# Designing a minibinder for a thioredoxin domain-containing protein

The target is a thioredoxin domain-containing protein from Gammaproteobacteria, and the sequence here may cover just one domain of it.

Target sequence: MKSSILIAFYLIFASTASWSAGLGIRTYSDPKSASDFSLPDLTGRIHEKSDYRDRAYIISFWATWCVPCIKELPDLQRAAEILDEENITVLTVNSGETREVIDQFLVQRSVTLPVLLDQDSNMLRQWRVLALPTSYIVNAKGQIVARVVGGIDWDELSILAHVRALAAANQNDDSHRESN

Starting minibinder, 66 residues: RYREFFLNRPELSEAEAKRLARRYARLLDDDDDDDDDDDVEVVHKDPDRGGHWFVRLRDGAELDDD

The predicted pose of the binder on its target:
């Protein structure tokens, strides 16, 4: 007699809706496509939205005068190293400052994250960034799935787990229609 | 524990800055208990030089009376 396989799918869907808010991460129930961008980094390499077509990313807006932005940078760098192994990229956008200001700020700092230059603040306005730091989590389909206002501990295990879940989220336009 | 950020709206009055900061506080907190006792401080850093509104949200520590 063959014993039955008892597969108890204990689907603990942790109630994630409130959990995201408790972590300082605001999720979008109806995510929209991220606005386009085309900005140089500190090396002069141009970064465009199309460069990230098939990968999730975090994009974090900051400025050298923003103390809470600066305080979170080490955590964000550690998170970026972990998430890169999972094909999740972390980018930063400096809001409204010149290369000279940013270079002077970085002389004594070990910042390894890409720094995109939004010197005229056009991207900041298009992305409707009203506070610094503000970060967005964008899924591999190019949709903004979450926003973070203010600094958080990006390399904390619960934060990283949530970022992974959001990056993988299937935010279909047609939730009732599955292809046959 | 404190959540800190700058509003990218240097033109706001203190009353407007506090209202905007409270809106962000509601977005950052859990929604399971709406006591609205968030301790929100706003400070206009360097207003004479076009400075920005600093926001500090104080979590769970509003009862200290001496």
């Amino acid at each position: 007699m063959k014993s039955s396989i008892l597969i108890a799918f204990y689907l603990i869907f942790a109630s994630t809706a409130s959990w995201s808010a408790g972590l300082g991460i605001r999720t979008y129930s109806d995510p929209k496509s991220a606005s386009d961008f085309s900005l140089p980094d500190l090396t002069g390499r141009i970064h465009e939205k199309s460069d990230y077509r098939d990968r999730a990313y975090i994009i974090s807006f900051w400025a050298t005068w923003c103390v809470p932005c600066i305080k979170e940078l080490p955590d964000l760098q550690r998170a970026a190293e972990i998430l890169d192994e999972e094909n999740i990229t972390v980018l930063t956008v400096n809001s409204g400052e010149t290369r000279e200001v940013i270079d002077q700020f970085l002389v004594q700092r070990s910042v390894t994250l890409p720094v995109l230059l939004d010197q005229d603040s056009n991207m900041l306005r298009q992305w409707r960034v009203l506070a610094l730091p503000t970060s967005y989590i964008v899924n591999a389909k190019g949709q903004i799935v979450a926003r973070v206002v203010g600094g958080i501990d990006w390399d904390e295990l619960s934060i990283l787990a949530h970022v992974r879940a959001l990056a993988a989220a299937n935010q279909n336009d047609d939730s009732h229609r599955e292809s046959n | 524990r404190y959540r800190e950020f700058f509003l990218n709206r240097p033109e706001l009055s203190e009353a407007e800055a506090k209202r905007l900061a409270r809106r962000y506080a509601r977005l950052l907190d859990d929604d399971d208990d709406d006591d609205d006792d968030d301790d929100v401080e706003v400070v206009h850093k360097d207003p004479d030089r076009g400075g920005h509104w600093f926001v500090r949200l104080r979590d769970g520590a509003e009862l200290d009376d001496d």

The site takes in the target's W65, C66, P68 and K71, the loop from L130 to L132, and the strand and loop around V149 and G150. The binder meets it mainly with its first strand and the end of its first helix. All structures here are computer models, and the effects on binding are predicted from them rather than measured.

## 1. E4W

Incorporating E4W is predicted to reduce affinity. E4, on the binder's first strand, lies against the target's P68 and forms a salt bridge with its K71. With tryptophan, the binder has no reliably modelled position. The lost charge pair and the added bulk are both possible causes, and E4 stays.

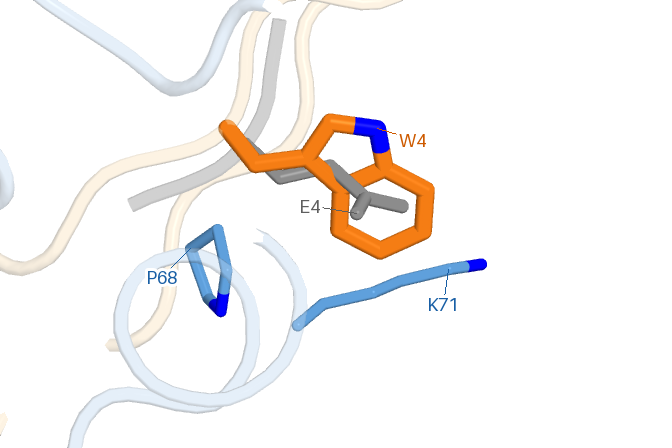
Close-up of E4W beside target P68 and K71, with the old side chain in gray, the new one in orange and target residues in blue. The close-ups each come from a single predicted structure, whose polar contacts are dashed; the text follows the consensus of the predictions, so the two can differ.

## 2. F5H

The binder bearing F5H is expected to engage the target less tightly than the best design so far. F5, next along the strand, rests on the target's A131, V149 and G150, while the histidine variant yields no trustworthy pose. A smaller, polar ring probably suits this nonpolar patch poorly, and the change is dropped.

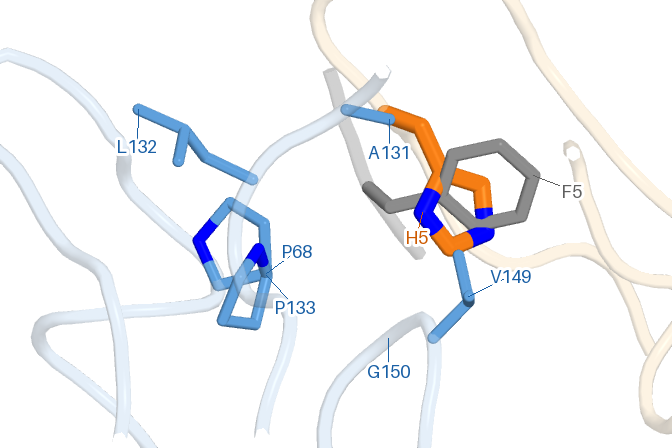
Close-up of F5H with target A131, V149 and G150.

## 3. N8L

When N8L is applied, predicted binding strengthens greatly. N8, in the loop after the first strand, offers only a backbone hydrogen bond to the target's L130. Leucine keeps that bond and also nestles among the target's W65, L124, L130, A131 and L132.

The pose shifts and binder L28 leaves target V149, but burying a nonpolar side chain in this hydrophobic pocket appears to repay that loss easily. N8L is carried forward.

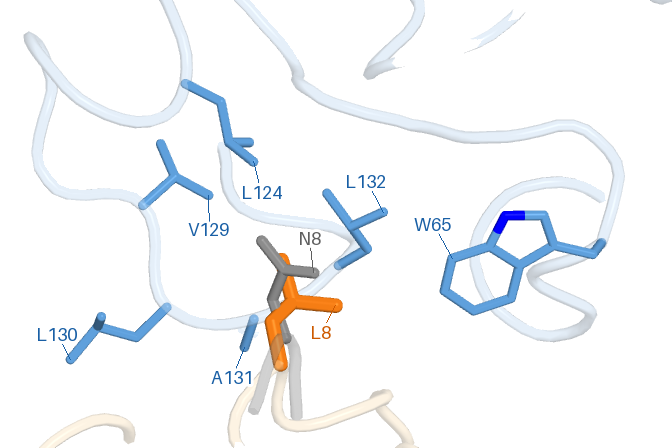
Close-up of N8L among target W65, L124, L130, A131 and L132.

## 4. F5V

For F5V, the predicted effect on binding is strongly unfavorable. Valine still touches the target's A131 and V149, but lacks phenylalanine's contact with G150. The binder shifts: its L8 gains target V129, while its E4 loses a backbone hydrogen bond to G151, and its R3 and L27 leave target G24 and R26, respectively. Nonpolar character alone seems insufficient without the ring's reach, so F5 is kept.

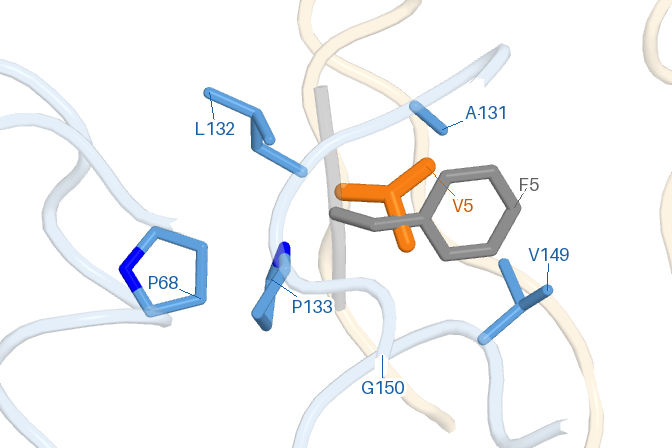
Close-up of F5V with target A131, V149 and G150.

## 5. E4I

Consider E4I. Relative to the best design so far, computed affinity is sharply lowered. E4 now combines its contacts at target P68 and K71 with the backbone bond to G151, whereas the isoleucine variant cannot be placed with confidence. Isoleucine suits strands and is much smaller than tryptophan, so the missing charge looks the likelier problem. E4 remains.

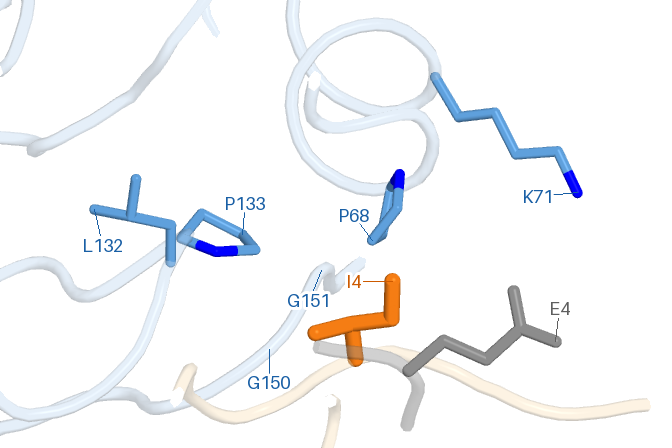
Close-up of E4I near target P68, K71 and G151, with the variant laid onto the earlier design's pose.

## 6. F6L

Here the binder carries F6L, and it is predicted to bind less well than the best design so far. On the first strand, both residues contact the target's W65, C66 and P68 and make a backbone hydrogen bond with L132. However, the pose moves, separating binder L8 from target W65 and binder Y24 from target L130. Leucine's branched shape may seat the strand less well, and the change is not kept.

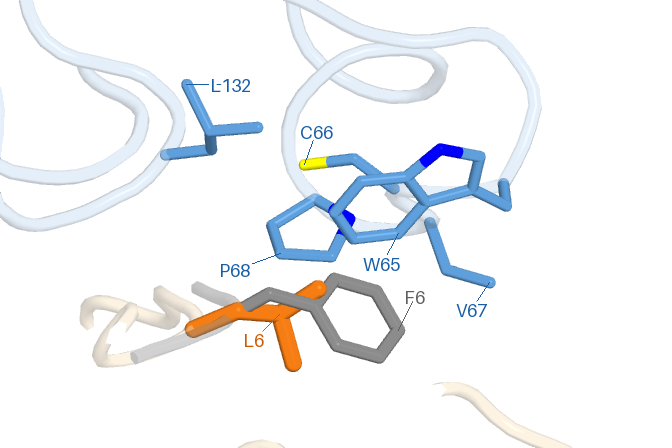
Close-up of F6L with target W65, C66, P68 and L132.

## 7. L27E

Incorporating L27E is expected to leave affinity about the same. L27, in the loop after the first helix, lies against the target's A21, I25 and R26. Glutamate trades these contacts for a salt bridge with target R147.

Elsewhere, binder R3 moves from target G24 to G151 and binder L28 picks up G24, while F5 loses target A131 and Y24 loses target L130. Gains and losses seem to cancel, and L27 is retained.

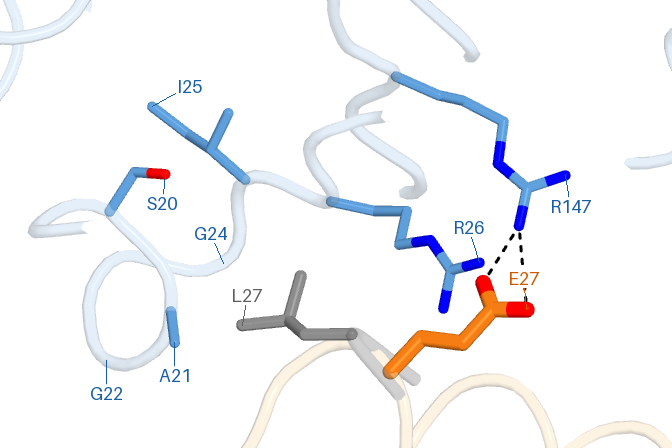
Close-up of L27E with target A21, I25, R26 and R147.

## 8. A61V

The binder bearing A61V is predicted to hold the target less tightly than the best design so far. A61, in a loop near the binder's C-terminus, only grazes target G22, and valine makes no lasting contact. In the shifted pose, binder R3 and R49 gain hydrogen bonds to the target's backbone, while Y24 loses target L130. These contacts do not clearly explain the decline. A61 stays.

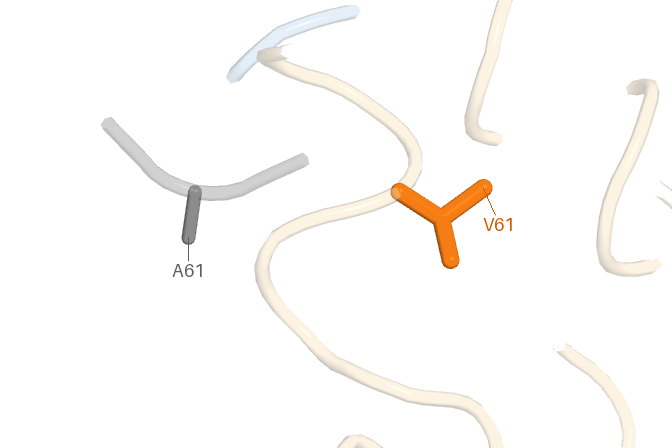
Close-up of A61V, with the old binder laid onto the new pose and no target residue near enough to draw.

## 9. H52D

When H52D is applied, modelled binding weakens. H52, in a binder loop, leans on the target's W65, which aspartate hardly reaches. The pose also shifts, and binder R3 leaves target G24. A short, charged side chain is probably a poorer partner for tryptophan than a ring is, so H52 is kept.

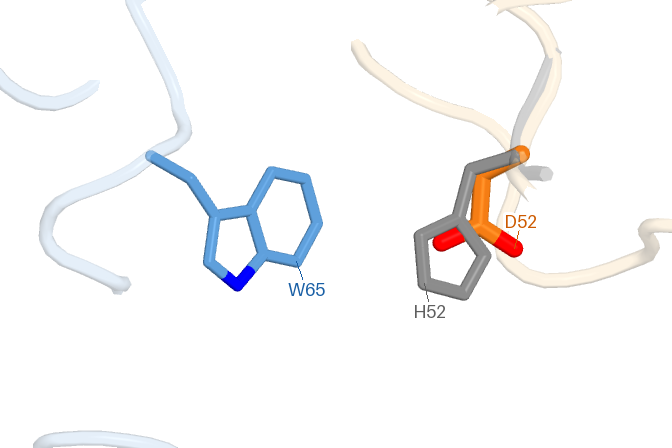
Close-up of H52D beside target W65.

## 10. E4A

For E4A, the predicted effect on binding is very unfavorable. Glutamate's contacts with target P68, K71 and G151 again give way to an uncertain pose. Large, branched and small replacements all share this outcome, which points to the salt bridge with K71 as the feature that matters. The change is discarded.

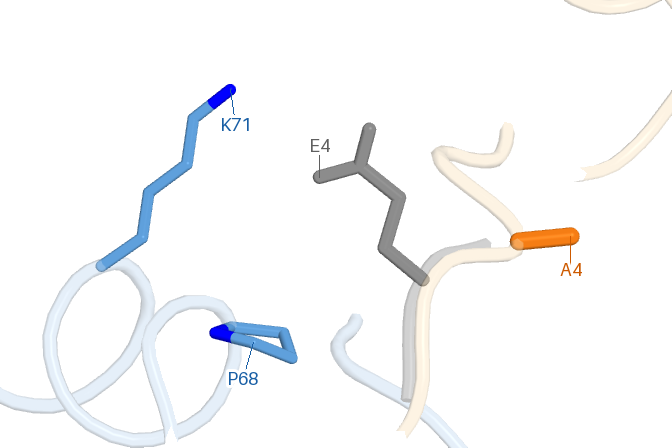
Close-up of E4A with target P68 and K71.

## 11. F6M

Consider F6M. Compared with the best design so far, predicted affinity is raised. Methionine preserves phenylalanine's contacts with target W65, C66 and P68, along with the backbone bond to L132. Binder L8 gains target V129 and binder L28 gains target A17, although R3 leaves target G24 and the binder's R26 comes close to the target's like-charged R26.

Phenylalanine, leucine and methionine all touch the same residues, so the difference probably lies in fit: a flexible, unbranched chain may follow this surface best. F6M is carried forward alongside N8L.

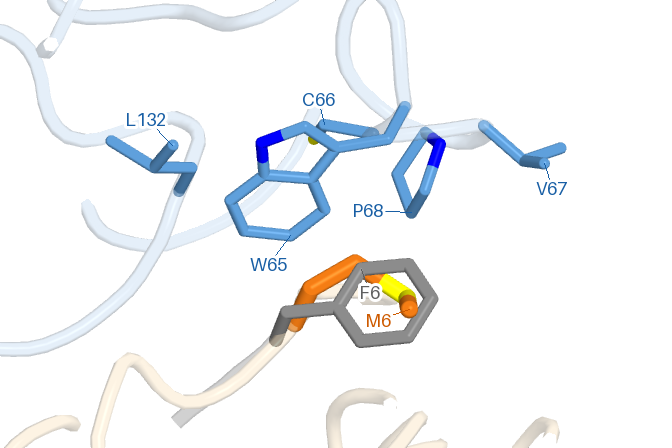
Close-up of F6M with target W65, C66, P68 and L132.

## 12. L63D

This variant carries L63D and is expected to bind less well than the best design so far. Neither residue at this loop position near the C-terminus contacts the target consistently. Binder R3 and L28 gain contacts around target V149 to G151, but Y24 loses target V129 and its hydrogen bonds to T134 and the L130 backbone. Any effect appears indirect, and L63 stays.

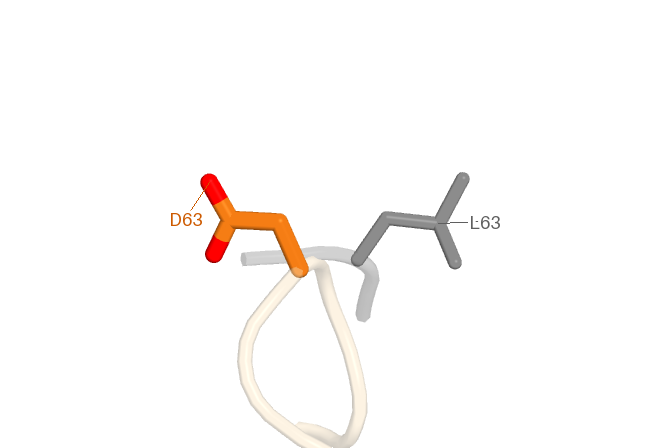
Close-up of L63D, with the old binder laid onto the new pose and no target residue within drawing range.

## 13. F5Y

Incorporating F5Y is predicted to reduce affinity greatly. Tyrosine covers the same target residues as phenylalanine: A131, V149 and G150. Binder R3 gains G150, but Y24 loses target V129 and its hydrogen bonds with L130 and R147. The added hydroxyl may crowd a snug, nonpolar spot. Together with histidine and valine, this suggests a need for both the size and the nonpolar character of F5, which is retained.

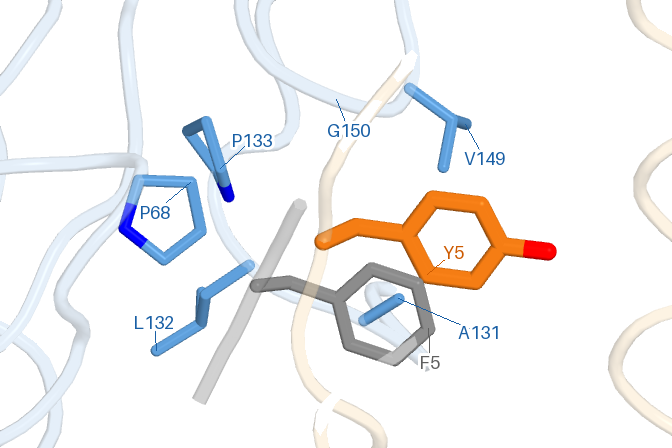
Close-up of F5Y with target A131, V149 and G150.

## 14. R9D

The binder bearing R9D is modelled as engaging the target less tightly than the best design so far. Position 9 follows L8 in the loop, and neither side chain holds a contact with the target. Binder L27 gains a hydrogen bond to target R26, while Y24 loses target V129 and its bonds with T134 and R147. The contacts do not show how the charge reversal causes this. R9 is kept.

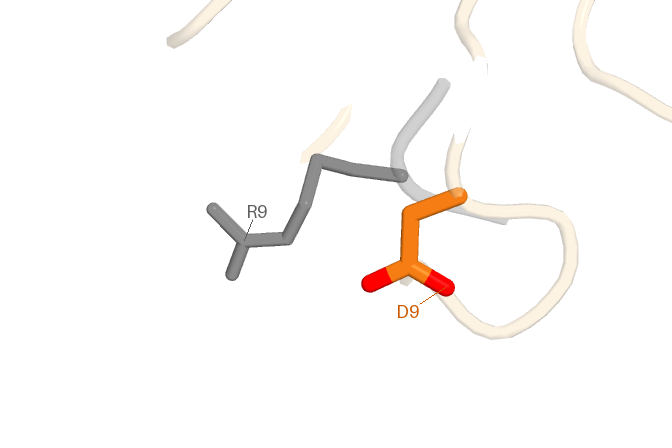
Close-up of R9D, with no target residue close enough to draw.

## 15. R26V

When R26V is applied, predicted binding weakens greatly. The binder's R26, just past the first helix, lies against the target's R26 despite their shared positive charge. Valine removes that pairing but scarcely touches the target arginine. The pose shifts, and although binder R3 regains target G24, Y24 loses V129 and its hydrogen bonds to L130 and T134.

Arginines can stack, and that contact may be worth more than the repulsion costs. Valine could also distort the end of the helix. The arginine stays.

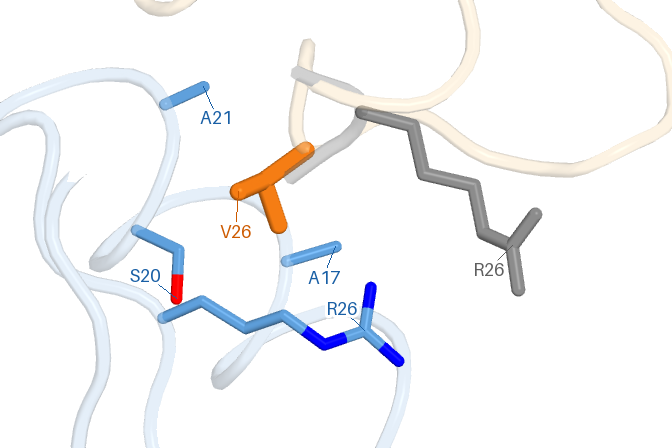
Close-up of binder change R26V with target A17, S20, A21 and R26.

## 16. A25G

For A25G, the computed effect on binding is unfavorable. A25, in the first helix, sets its methyl group against target V149, and glycine has no persistent contact. As the pose shifts, binder L8 loses target A131, and Y24 loses V129 and its bond to T134. Glycine probably loosens the helix as well as removing the contact, so A25 is retained.

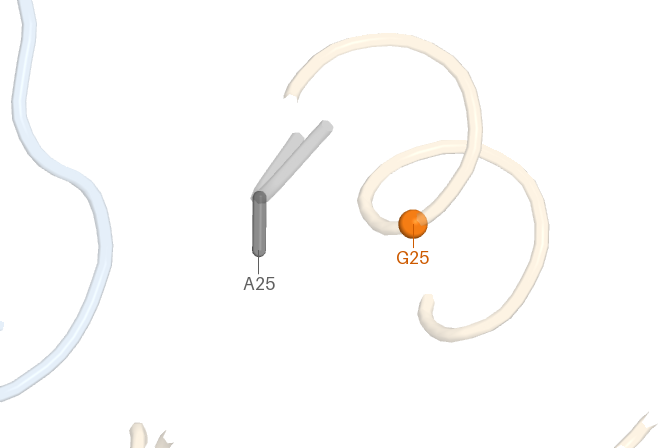
Close-up of A25G, with the old binder laid onto the new pose and no target residue near enough to show.

## 17. F54Y

Consider F54Y. Relative to the best design so far, expected affinity is essentially unchanged. On the binder's third strand, either ring rests on target P68, and the only contact lost is between binder L28 and target A17. There seems to be room for a hydroxyl here, but no benefit from it. F54 stays.

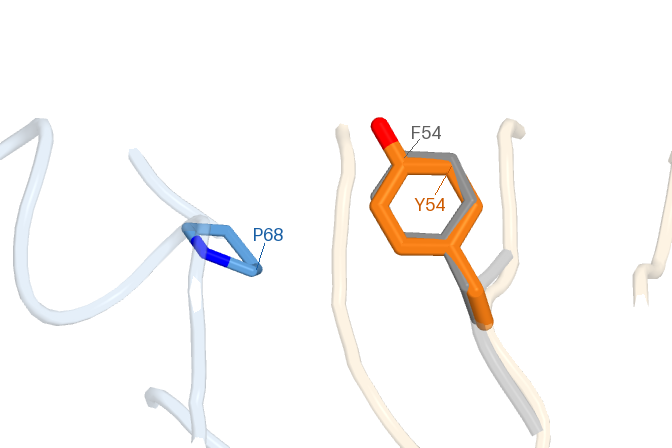
Close-up of F54Y beside target P68.

## 18. Y24H

Here the binder carries Y24H, and it is predicted to bind less well than the best design so far. From the first helix, Y24 contacts target V129, L130, A131, R147 and V149, and forms hydrogen bonds with T134, the L130 backbone and R147.

Histidine keeps only the contacts with L130 and V149 and the backbone hydrogen bond to R147. It is probably too short to match tyrosine's ring and hydroxyl, and the change is dropped.

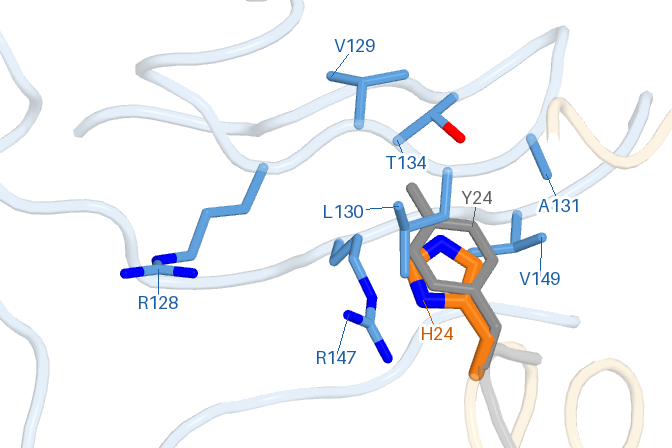
Close-up of Y24H with target V129, L130, A131, T134, R147 and V149.

## The resulting design

The best design overall combines N8L and F6M. It is predicted to bind far better than the starting design, and its interface is modelled with confidence.

Final sequence: RYREFMLLRPELSEAEAKRLARRYARLLDDDDDDDDDDDVEVVHKDPDRGGHWFVRLRDGAELDDD

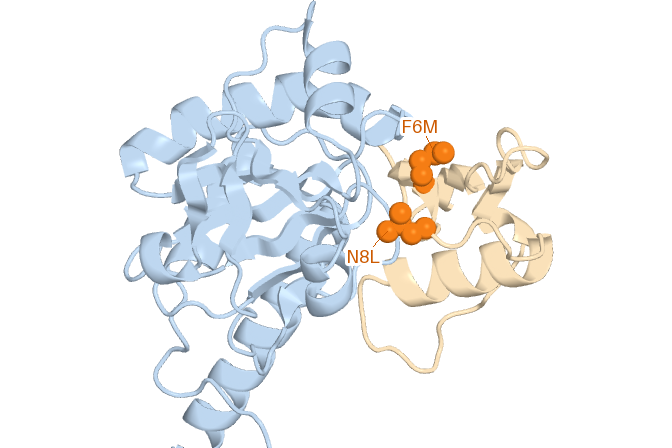
The whole final complex, with the target in pale blue, the binder in pale orange and the changed side chains, M6 and L8, as orange spheres.

## What this target wants from a binder

The predictions favor a first strand and adjoining loop that hydrogen-bond to the target's backbone at L130, L132 and G151, with a well-matched side chain at each contact. Binder position 4 does best with glutamate facing target K71, position 5 with phenylalanine over A131, V149 and G150, and position 6 with methionine against W65, C66 and P68. Leucine at position 8, in the pocket lined by target W65, L124 and V129 to L132, gives the largest predicted gain.

On the helix, the models favor Y24 for its packing and hydrogen bonds and A25 against target V149, followed by an arginine beside the target's R26. They also prefer histidine to aspartate at position 52, next to target W65. Position 27 accepts leucine or glutamate, and position 54 phenylalanine or tyrosine.

The predictions argue against removing the charge at position 4, making position 5 smaller or more polar, placing leucine at position 6, or shortening the side chains at positions 24 to 26. They also give no reason to treat positions outside the interface as free: changes at 9, 61 and 63 all lower predicted affinity, each alongside lost contacts at the binder's Y24.